Scientist: An arginine just before the C-terminus of our target, nitrile hydratase subunit beta from Alphaproteobacteria, sits against the antibody's third heavy-chain loop.

The target sequence is: MNTANPQLEGLYLAVAAINRLLVEKGVLSHEEIQGALQAAERTVLADDKPLAVSTSHQKAIAFPIRLLLLANEASEQGTKCCFEDLAREVGRRT

The starting Fv is: VH: QVQLQQSGPRLVRPSQTLSLTCAISGDSVSTTGITWSWIRQSPSRGLEWLGRTSYISKWLNDYAVSVKSRITVNPDTSRNQFTLQLNSVTPEDTALYYCARADASLGLFSEALDYWGQGTLVTVSS VL: QSALTQPASVSGSPGQSITISCTGTSSGKVQKSSLSWYQQHPDKAPKVLLYEGSKRPSGVSSRFSGSKSGNTASLTISGLQAEDQADYHCSSYQIKKGIVFGGGTKLTVL

Backbone model:
Amino acid sequence: MNTANPQLEGLYLAVAAINRLLVEKGVLSHEEIQGALQAAERTVLADDKPLAVSTSHQKAIAFPIRLLLLANEASEQGTKCCFEDLAREVGRRT
Amino acid sequence: QVQLQQSGPRLVRPSQTLSLTCAISGDSVSTTGITWSWIRQSPSRGLEWLGRTSYISKWLNDYAVSVKSRITVNPDTSRNQFTLQLNSVTPEDTALYYCARADASLGLFSEALDYWGQGTLVTVSS
Amino acid sequence: QSALTQPASVSGSPGQSITISCTGTSSGKVQKSSLSWYQQHPDKAPKVLLYEGSKRPSGVSSRFSGSKSGNTASLTISGLQAEDQADYHCSSYQIKKGIVFGGGTKLTVL
């Protein structure tokens, strides 16, 4: 589990709220948001990173992307989740 | 090879606590990325997930809403096992109880139960 | 009540392909990413066949396949064999809520 980061939580809440609004207004689907976030995740985890980049560093950069992936999944499930719930899930699965 | 061996009483009186143990071999109860669940099965309700414990820098427990007020799942690293305690049982808690394992790292969104214990039929009656 | 609806029973003859459905309710959508399928023979624990809707764990026959269309997931068993006679359960992992199982489908091989 990552340490508490209120600035990251604030950014997560803002981006998640925007994503929900885009789906609500019919501009994007959950599937389209998932695809975009998965592409971002692949970019962060790409093999061509400099030799000095650690697995721990890549994991930290991917963390907010994975939070938003789970938030999008939870939204499609109709489940309300707080930042801590999703952070725990990312930590369990990575 | 992972194996889960269950033990515990098969008859419990109403209002008592149901206690079951799941002993693990071939894995550790504290392996990061692995979750340890209890599931029960009855003819009227089918398969029902009850709760889980997992270790991620600390122990995390999650419980089904239907039993949340009565359930505790406890890991025991020294014996490499985890237990189910279900308080204040009624005849509606009569079921075949299973422990099971999932590798949460298989997918961000899924929890597939890949190893199961042998099952313990627990009857709650006077 | 199960949040996932399965037919109570299906049947087929050896060599046929059969499909078992798993449909979400109005309160919960079926998502391929969170979906698993289990096989359960009489007096045995369930065994996972598929996860994430269609991925097979090591040791599971390629005769078992999964798909999703709309709010309905499907398990397809091709080349039906006598040993496929069992109960089949779908499940969905729901964040914060845990695993939700369907009501189960009894497959009879005639």
């Amino acid at each position: 589990m990552n340490t508490a980061n209120p600035q990251l939580e604030g950014l997560y809440l803002a981006v998640a709220a925007i994503n929900r609004l885009l789906v609500e207004k019919g501009v994007l689907s959950h599937e389209e948001i998932q695809g975009a976030l998965q592409a971002a995740e692949r970019t962060v985890l790409a093999d061509d990173k400099p030799l000095a980049v650690s697995t721990s560093h890549q994991k930290a950069i991917a963390f907010p992307i994975r939070l938003l992936l789970l938030a999008n999944e939870a939204s499609e499930q109709g489940t309300k989740c707080c930042f801590e719930d999703l952070a725990r899930e990312v930590g369990r699965r990575t | 090879q992972v194996q889960l061996q269950q033990s515990g009483p098969r008859l419990v009186r109403p209002s008592q606590t149901l206690s079951l143990t799941c002993a693990i071999s071939g894995d550790s109860v504290s392996t990061t990325g692995i979750t340890w669940s209890w599931i029960r099965q009855s003819p009227s309700r089918g398969l029902e997930w009850l709760g889980r414990t997992s270790y991620i820098s600390k122990w995390l427990n999650d419980y089904a809403v239907s039993v949340k007020s009565r359930i505790t799942v406890n890991p025991d690293t020294s014996r490499n096992q985890f237990t189910l305690q279900l308080n204040s049982v009624t005849p509606e808690d009569t079921a075949l109880y299973y422990c099971a394992r999932a590798d949460a790292s298989l997918g961000l969104f899924s929890e597939a139960l890949d190893y199961w214990g042998q099952g313990t039929l627990v009857t709650v009656s006077s | 009540q199960s949040a996932l609806t399965q037919p109570a029973s299906v049947s087929g003859s050896p060599g046929q392909s059969i499909t078992i459905s798993c449909t979400g309710t109005s309160s919960g959508k079926v998502q391929k990413s969170s979906l698993s399928w289990y096989q359960q023979h009489p007096d045995k624990a369930p065994k996972v066949l598929l996860y994430e809707g269609s991925k097979r764990p090591s040791g599971v026959s390629s005769r078992f396949s999964g798909s999703k269309s709309g709010n309905t997931a499907s398990l397809t068993i091709s080349g039906l064999q006598a040993e496929d006679q069992a109960d089949y359960h779908c499940s969905s992992y729901q964040i914060k809520k845990g695993i939700v199982f369907g009501g189960g489908t009894k497959l009879t091989v005639l």

How should I read the variants?

Colleague: Every structure and every change in binding here is computed from a modelled interface, not measured. Antibody residues carry H: or L: for heavy or light chain, target residues have no prefix, and numbering is sequential along each chain.

Scientist: What do L:Q31->S in CDR-L1 and L:Q94->Y in CDR-L3 do together?

Colleague: Computed binding goes up sharply, making this the best design so far. L:Q31 hydrogen-bonds to E76, Q77 and the E73 backbone, whereas L:S31 bonds to E73 and rests against E76. L:Y94 lies against Q77, as the glutamine does, and L:K29 gains a backbone bond to Q77. The smaller serine may let the loop settle better, but neither mutation can be credited alone.

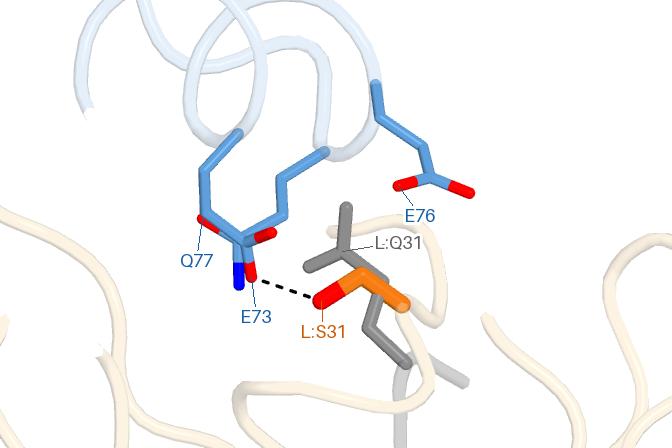
L:Q31->S is shown near E73, E76 and Q77, with the old side chain gray, the new one orange and target residues blue. These views use one predicted model apiece and draw its polar contacts as dashes; the text counts only contacts that most of the models share.

Scientist: With both carried forward, what about L:I95->V in CDR-L3?

Colleague: It is predicted to be tolerated, without gain, so the isoleucine stays. Valine gives up L70, keeps C81 and E89, and picks up D85, apparently an even trade.

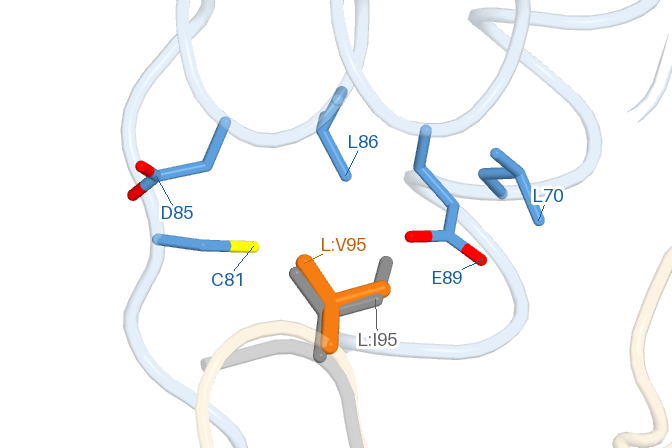
L:I95->V is shown among L70, C81, D85, L86 and E89.

Scientist: How about H:L108->D and H:F109->Y in CDR-H3, with L:Y93->K in CDR-L3?

Colleague: Computed binding holds level, and none is kept. H:D108 loses the leucine's packing against L69 and R93, while H:Y109 still covers L69 and L70 and adds a hydrogen bond to E41. L:K93 forms salt bridges with E73 and E89 but approaches the positive R93, and H:R52 loses its bridge to E89. Gains and losses may cancel.

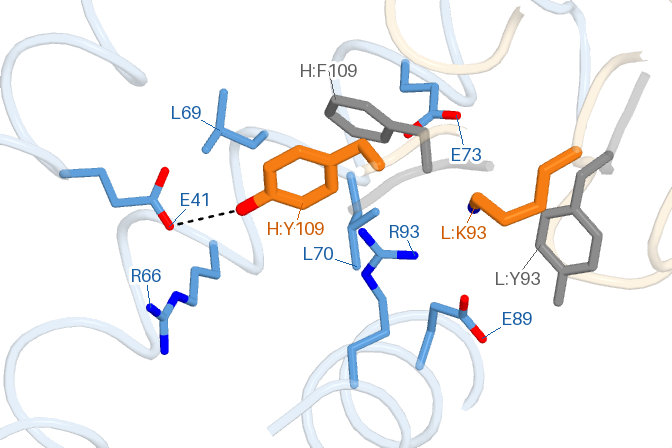
H:F109->Y and L:Y93->K are shown with E41, L69, L70, E73, E89 and R93.

Scientist: And L:K96->W, in CDR-L3?

Colleague: That is predicted to be severely damaging, so the lysine stays. It makes a salt bridge with D85 and a hydrogen bond to the K80 backbone. Tryptophan loses both and lies against T79, K80 and C81. A bulky ring seems a poor substitute for a flexible chain that reaches D85.

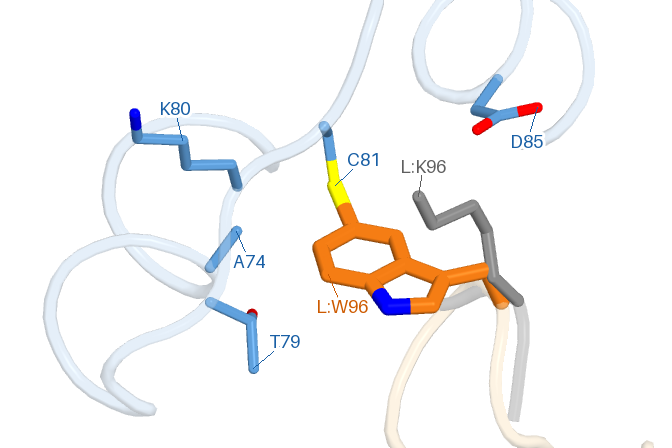
L:K96->W is shown beside T79, K80, C81 and D85.

Scientist: What happens with H:I56->L in CDR-H2, plus L:G28->T and L:S31->N in CDR-L1?

Colleague: Computed binding goes down, and the set is dropped. H:L56 keeps the isoleucine's contact with G91 but loses R92. L:N31 still bonds to E73, though it leaves E76, and L:S34 loses its own E73 bond. L:T28, like the glycine, only grazes Q77. Either loop could be responsible.

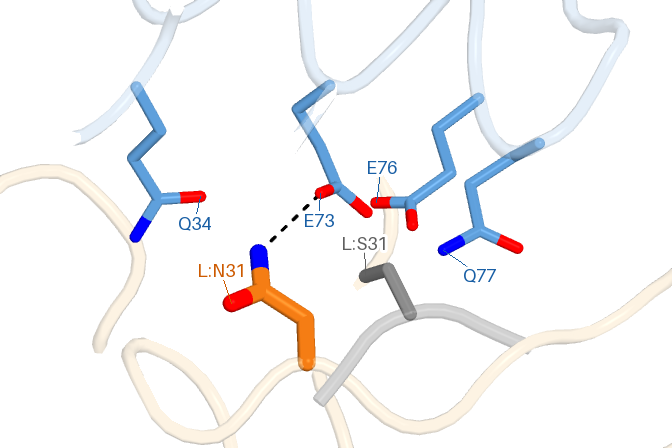
L:S31->N is shown with Q34, E73, E76 and Q77.

Scientist: Take H:R52->Y in CDR-H2, H:E111->F in CDR-H3, and L:S31->D. How does that trial fare?

Colleague: Computed binding falls steeply, so none carries forward. The aromatic replacements remove the salt bridges from H:R52 to E89 and from H:E111 to R93. L:D31 also puts a negative charge beside E73 and E76. Poorer charge matching is a likely cause, though the mutations' shares are unknown.

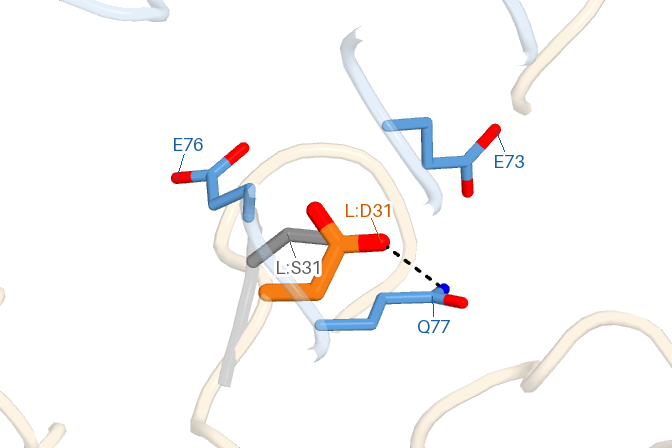
L:S31->D is shown next to E73, E76 and Q77.

Scientist: What of L:S34->D in CDR-L1, with L:S92->M and L:Y93->R in CDR-L3?

Colleague: The combination is predicted to be tolerated, leaving the best design so far unchanged. L:R93 trades the tyrosine's hydrogen bond to E89 for salt bridges with E73 and E89, but sits near R92. L:D34 replaces a bond to E73 with a like-charge encounter, which may offset those bridges. L:M92 hardly reaches Q77, much like the serine.

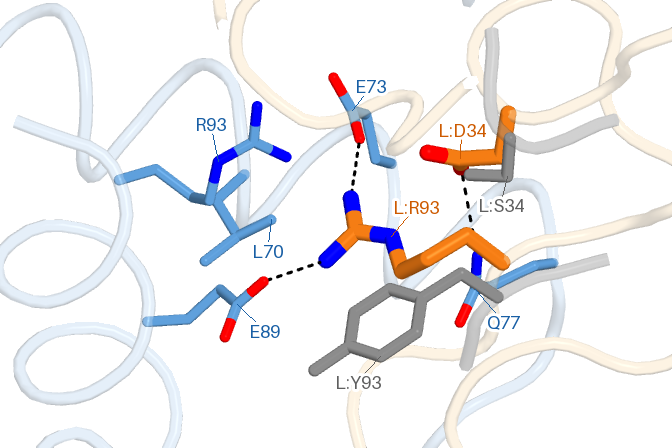
L:Y93->R and L:S34->D are shown with L70, E73, Q77, E89 and R93.

Scientist: And H:I56->N on its own?

Colleague: It is predicted to be advantageous and joins the best design so far. Isoleucine rests against G91 and R92, whereas asparagine hydrogen-bonds to the G91 backbone. Helix ends often expose carbonyl groups, which probably suits an amide. Elsewhere, H:F109 and H:E111 gain packing against R93.

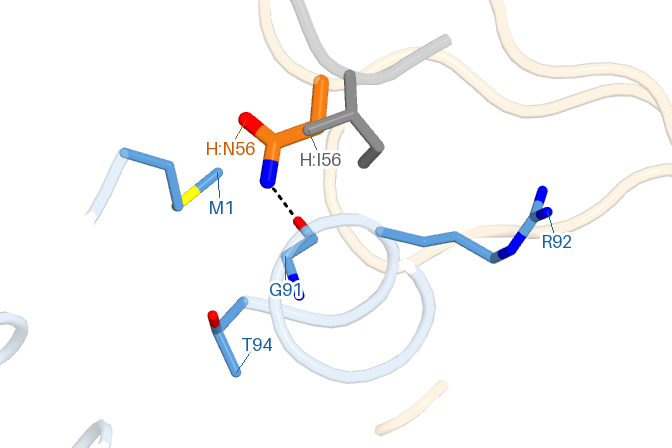
H:I56->N is shown near G91, R92 and T94.

Scientist: From there, what do H:T35->I in CDR-H1, H:G107->S in CDR-H3 and L:Y93->F give?

Colleague: Computed binding goes up, and all three are kept. H:I35 packs against R92, which threonine only brushes. H:S107 gains a backbone hydrogen bond to R93 as H:L108 loses one. L:F93 gives up the hydroxyl's bond to E89 but still lies against it. A closer fit around the arginines may explain the gain, although no mutation is isolated.

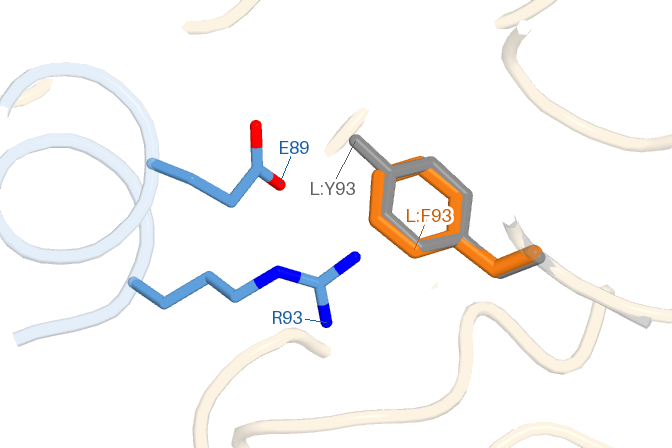
L:Y93->F is shown beside E89 and R93.

Scientist: How does the trial with H:R52->D, L:S31->Q and L:Y94->L turn out?

Colleague: It is predicted to be highly damaging and is set aside. H:D52 has no lasting target contact, so the arginine's E89 bridge and R92 packing vanish. H:S54 and H:N56 also lose bonds to R92. L:Q31 regains its starting contacts, and L:L94 still meets Q77. Disruption around R92 is a plausible cause, but the light-chain mutations may contribute.

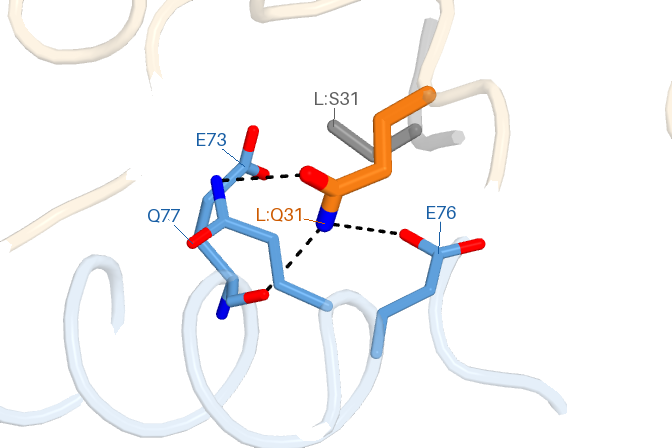
L:S31->Q is shown with E73, E76 and Q77.

Scientist: What about L:G28->L and L:K29->E in CDR-L1, with L:K96->M?

Colleague: Computed binding stays about the same, and none is adopted. L:L28 remains at the fringe, and L:E29 preserves the backbone bond to Q77. L:M96 loses the salt bridge but still touches C81 and D85. Given the tryptophan result, shape may matter more than charge there.

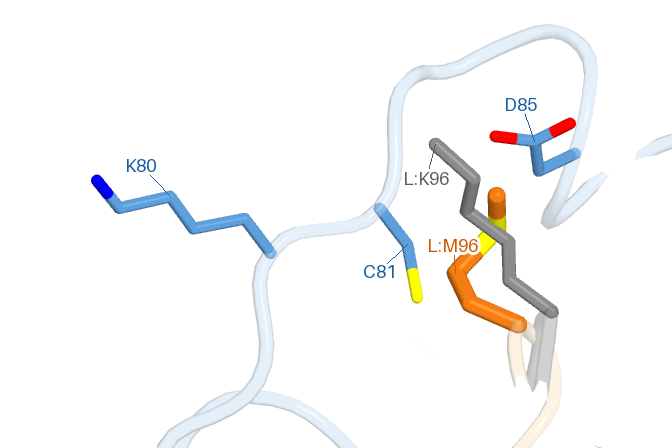
L:K96->M is shown near K80, C81 and D85.

Scientist: And H:N61->Y in CDR-H2 with L:S33->L in CDR-L1?

Colleague: The pair is predicted to be tolerated, but is not kept. H:Y61 retains the bond to R88, which uses its backbone and so probably depends little on the side chain. L:L33 swaps a hydrogen bond to Q34 for packing against it.

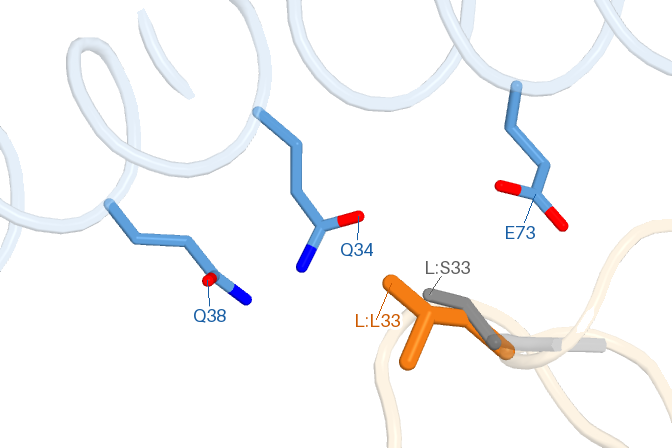
L:S33->L is shown with Q34, Q38 and E73.

Scientist: What comes of H:E111->W with L:Y94->Q?

Colleague: Computed binding goes down a long way, and both are dropped. Tryptophan forfeits the R93 salt bridge and scarcely meets the target, while H:F109 loses L70. L:Q94 contacts Q77 just as tyrosine does. The lost bridge is the visible suspect, but the contacts cannot tell us what losing the tyrosine costs.

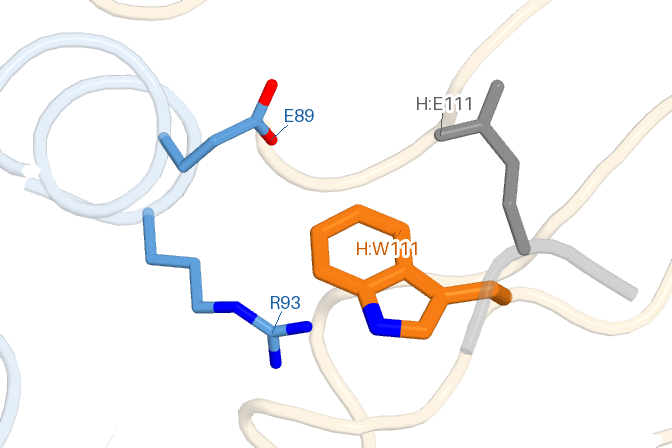
H:E111->W is shown beside E89 and R93.

Scientist: How about L:S33->N alone?

Colleague: It is predicted to be neutral, so the serine stays. Asparagine keeps the Q34 bond and adds one to E73, but L:S34 loses its backbone bond to E73, perhaps cancelling the benefit.

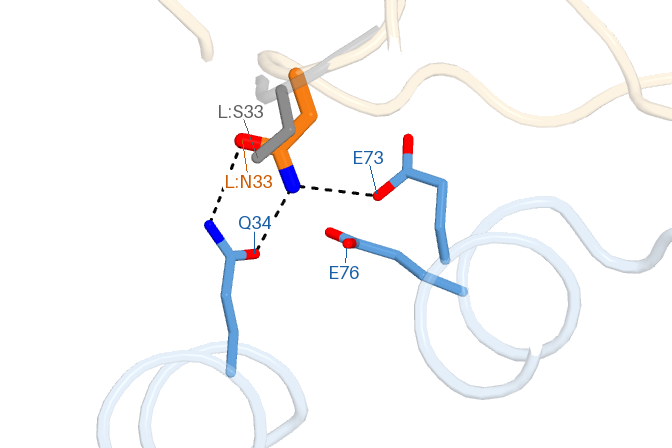
L:S33->N is shown near Q34, E73 and E76.

Scientist: And L:K29->R with L:I95->M?

Colleague: Computed binding hardly moves, and neither is kept. L:R29 adds bonds to the S75 and E76 backbones, and L:M95 extends the isoleucine's packing to L86 and E89. The contacts don't explain why this brings no gain.

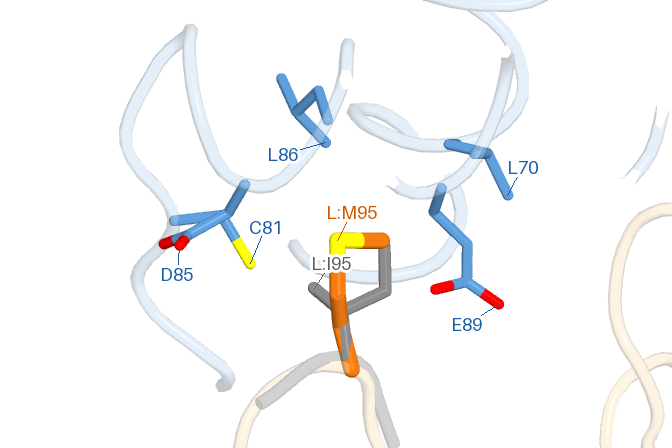
L:I95->M is shown among L70, C81, D85, L86 and E89.

Scientist: Which design ranks best overall?

Colleague: The one with H:T35->I, H:I56->N, H:G107->S, L:Q31->S, L:Y93->F and L:Q94->Y, whose predicted binding is far better than the start's.

Its sequence is: VH: QVQLQQSGPRLVRPSQTLSLTCAISGDSVSTTGIIWSWIRQSPSRGLEWLGRTSYNSKWLNDYAVSVKSRITVNPDTSRNQFTLQLNSVTPEDTALYYCARADASLSLFSEALDYWGQGTLVTVSS VL: QSALTQPASVSGSPGQSITISCTGTSSGKVSKSSLSWYQQHPDKAPKVLLYEGSKRPSGVSSRFSGSKSGNTASLTISGLQAEDQADYHCSSFYIKKGIVFGGGTKLTVL

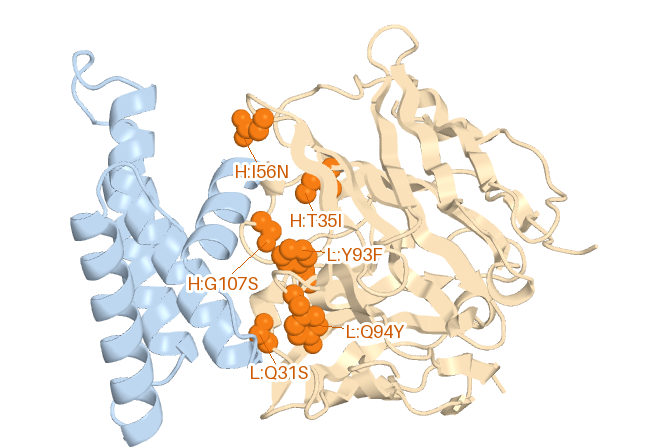
The final complex is shown with the target pale blue, the binder pale orange and side chains that differ from the start as orange spheres.

Scientist: So what does this target want from a binder?

Colleague: The predictions favor surrounding R92 and R93 with acidic partners, H:D62 and H:E111, and packing from H:I35 and H:L108, while H:R52 pairs with E89. They favor an amide, H:N56, at the helix end, the one gain traced to a single mutation. H:L108, H:F109 and L:I95 cover the nonpolar patch around L70, with some latitude. Along E73, E76 and Q77, the preferred pairing is a small, neutral L:S31 with an aromatic L:Y94, and D85 seems to suit a slender chain such as L:K96.

They argue against tryptophan in place of L:K96. Less certainly, because these mutations come in groups, they also disfavor removing the charges of H:R52 or H:E111, or making L:S31 larger or acidic.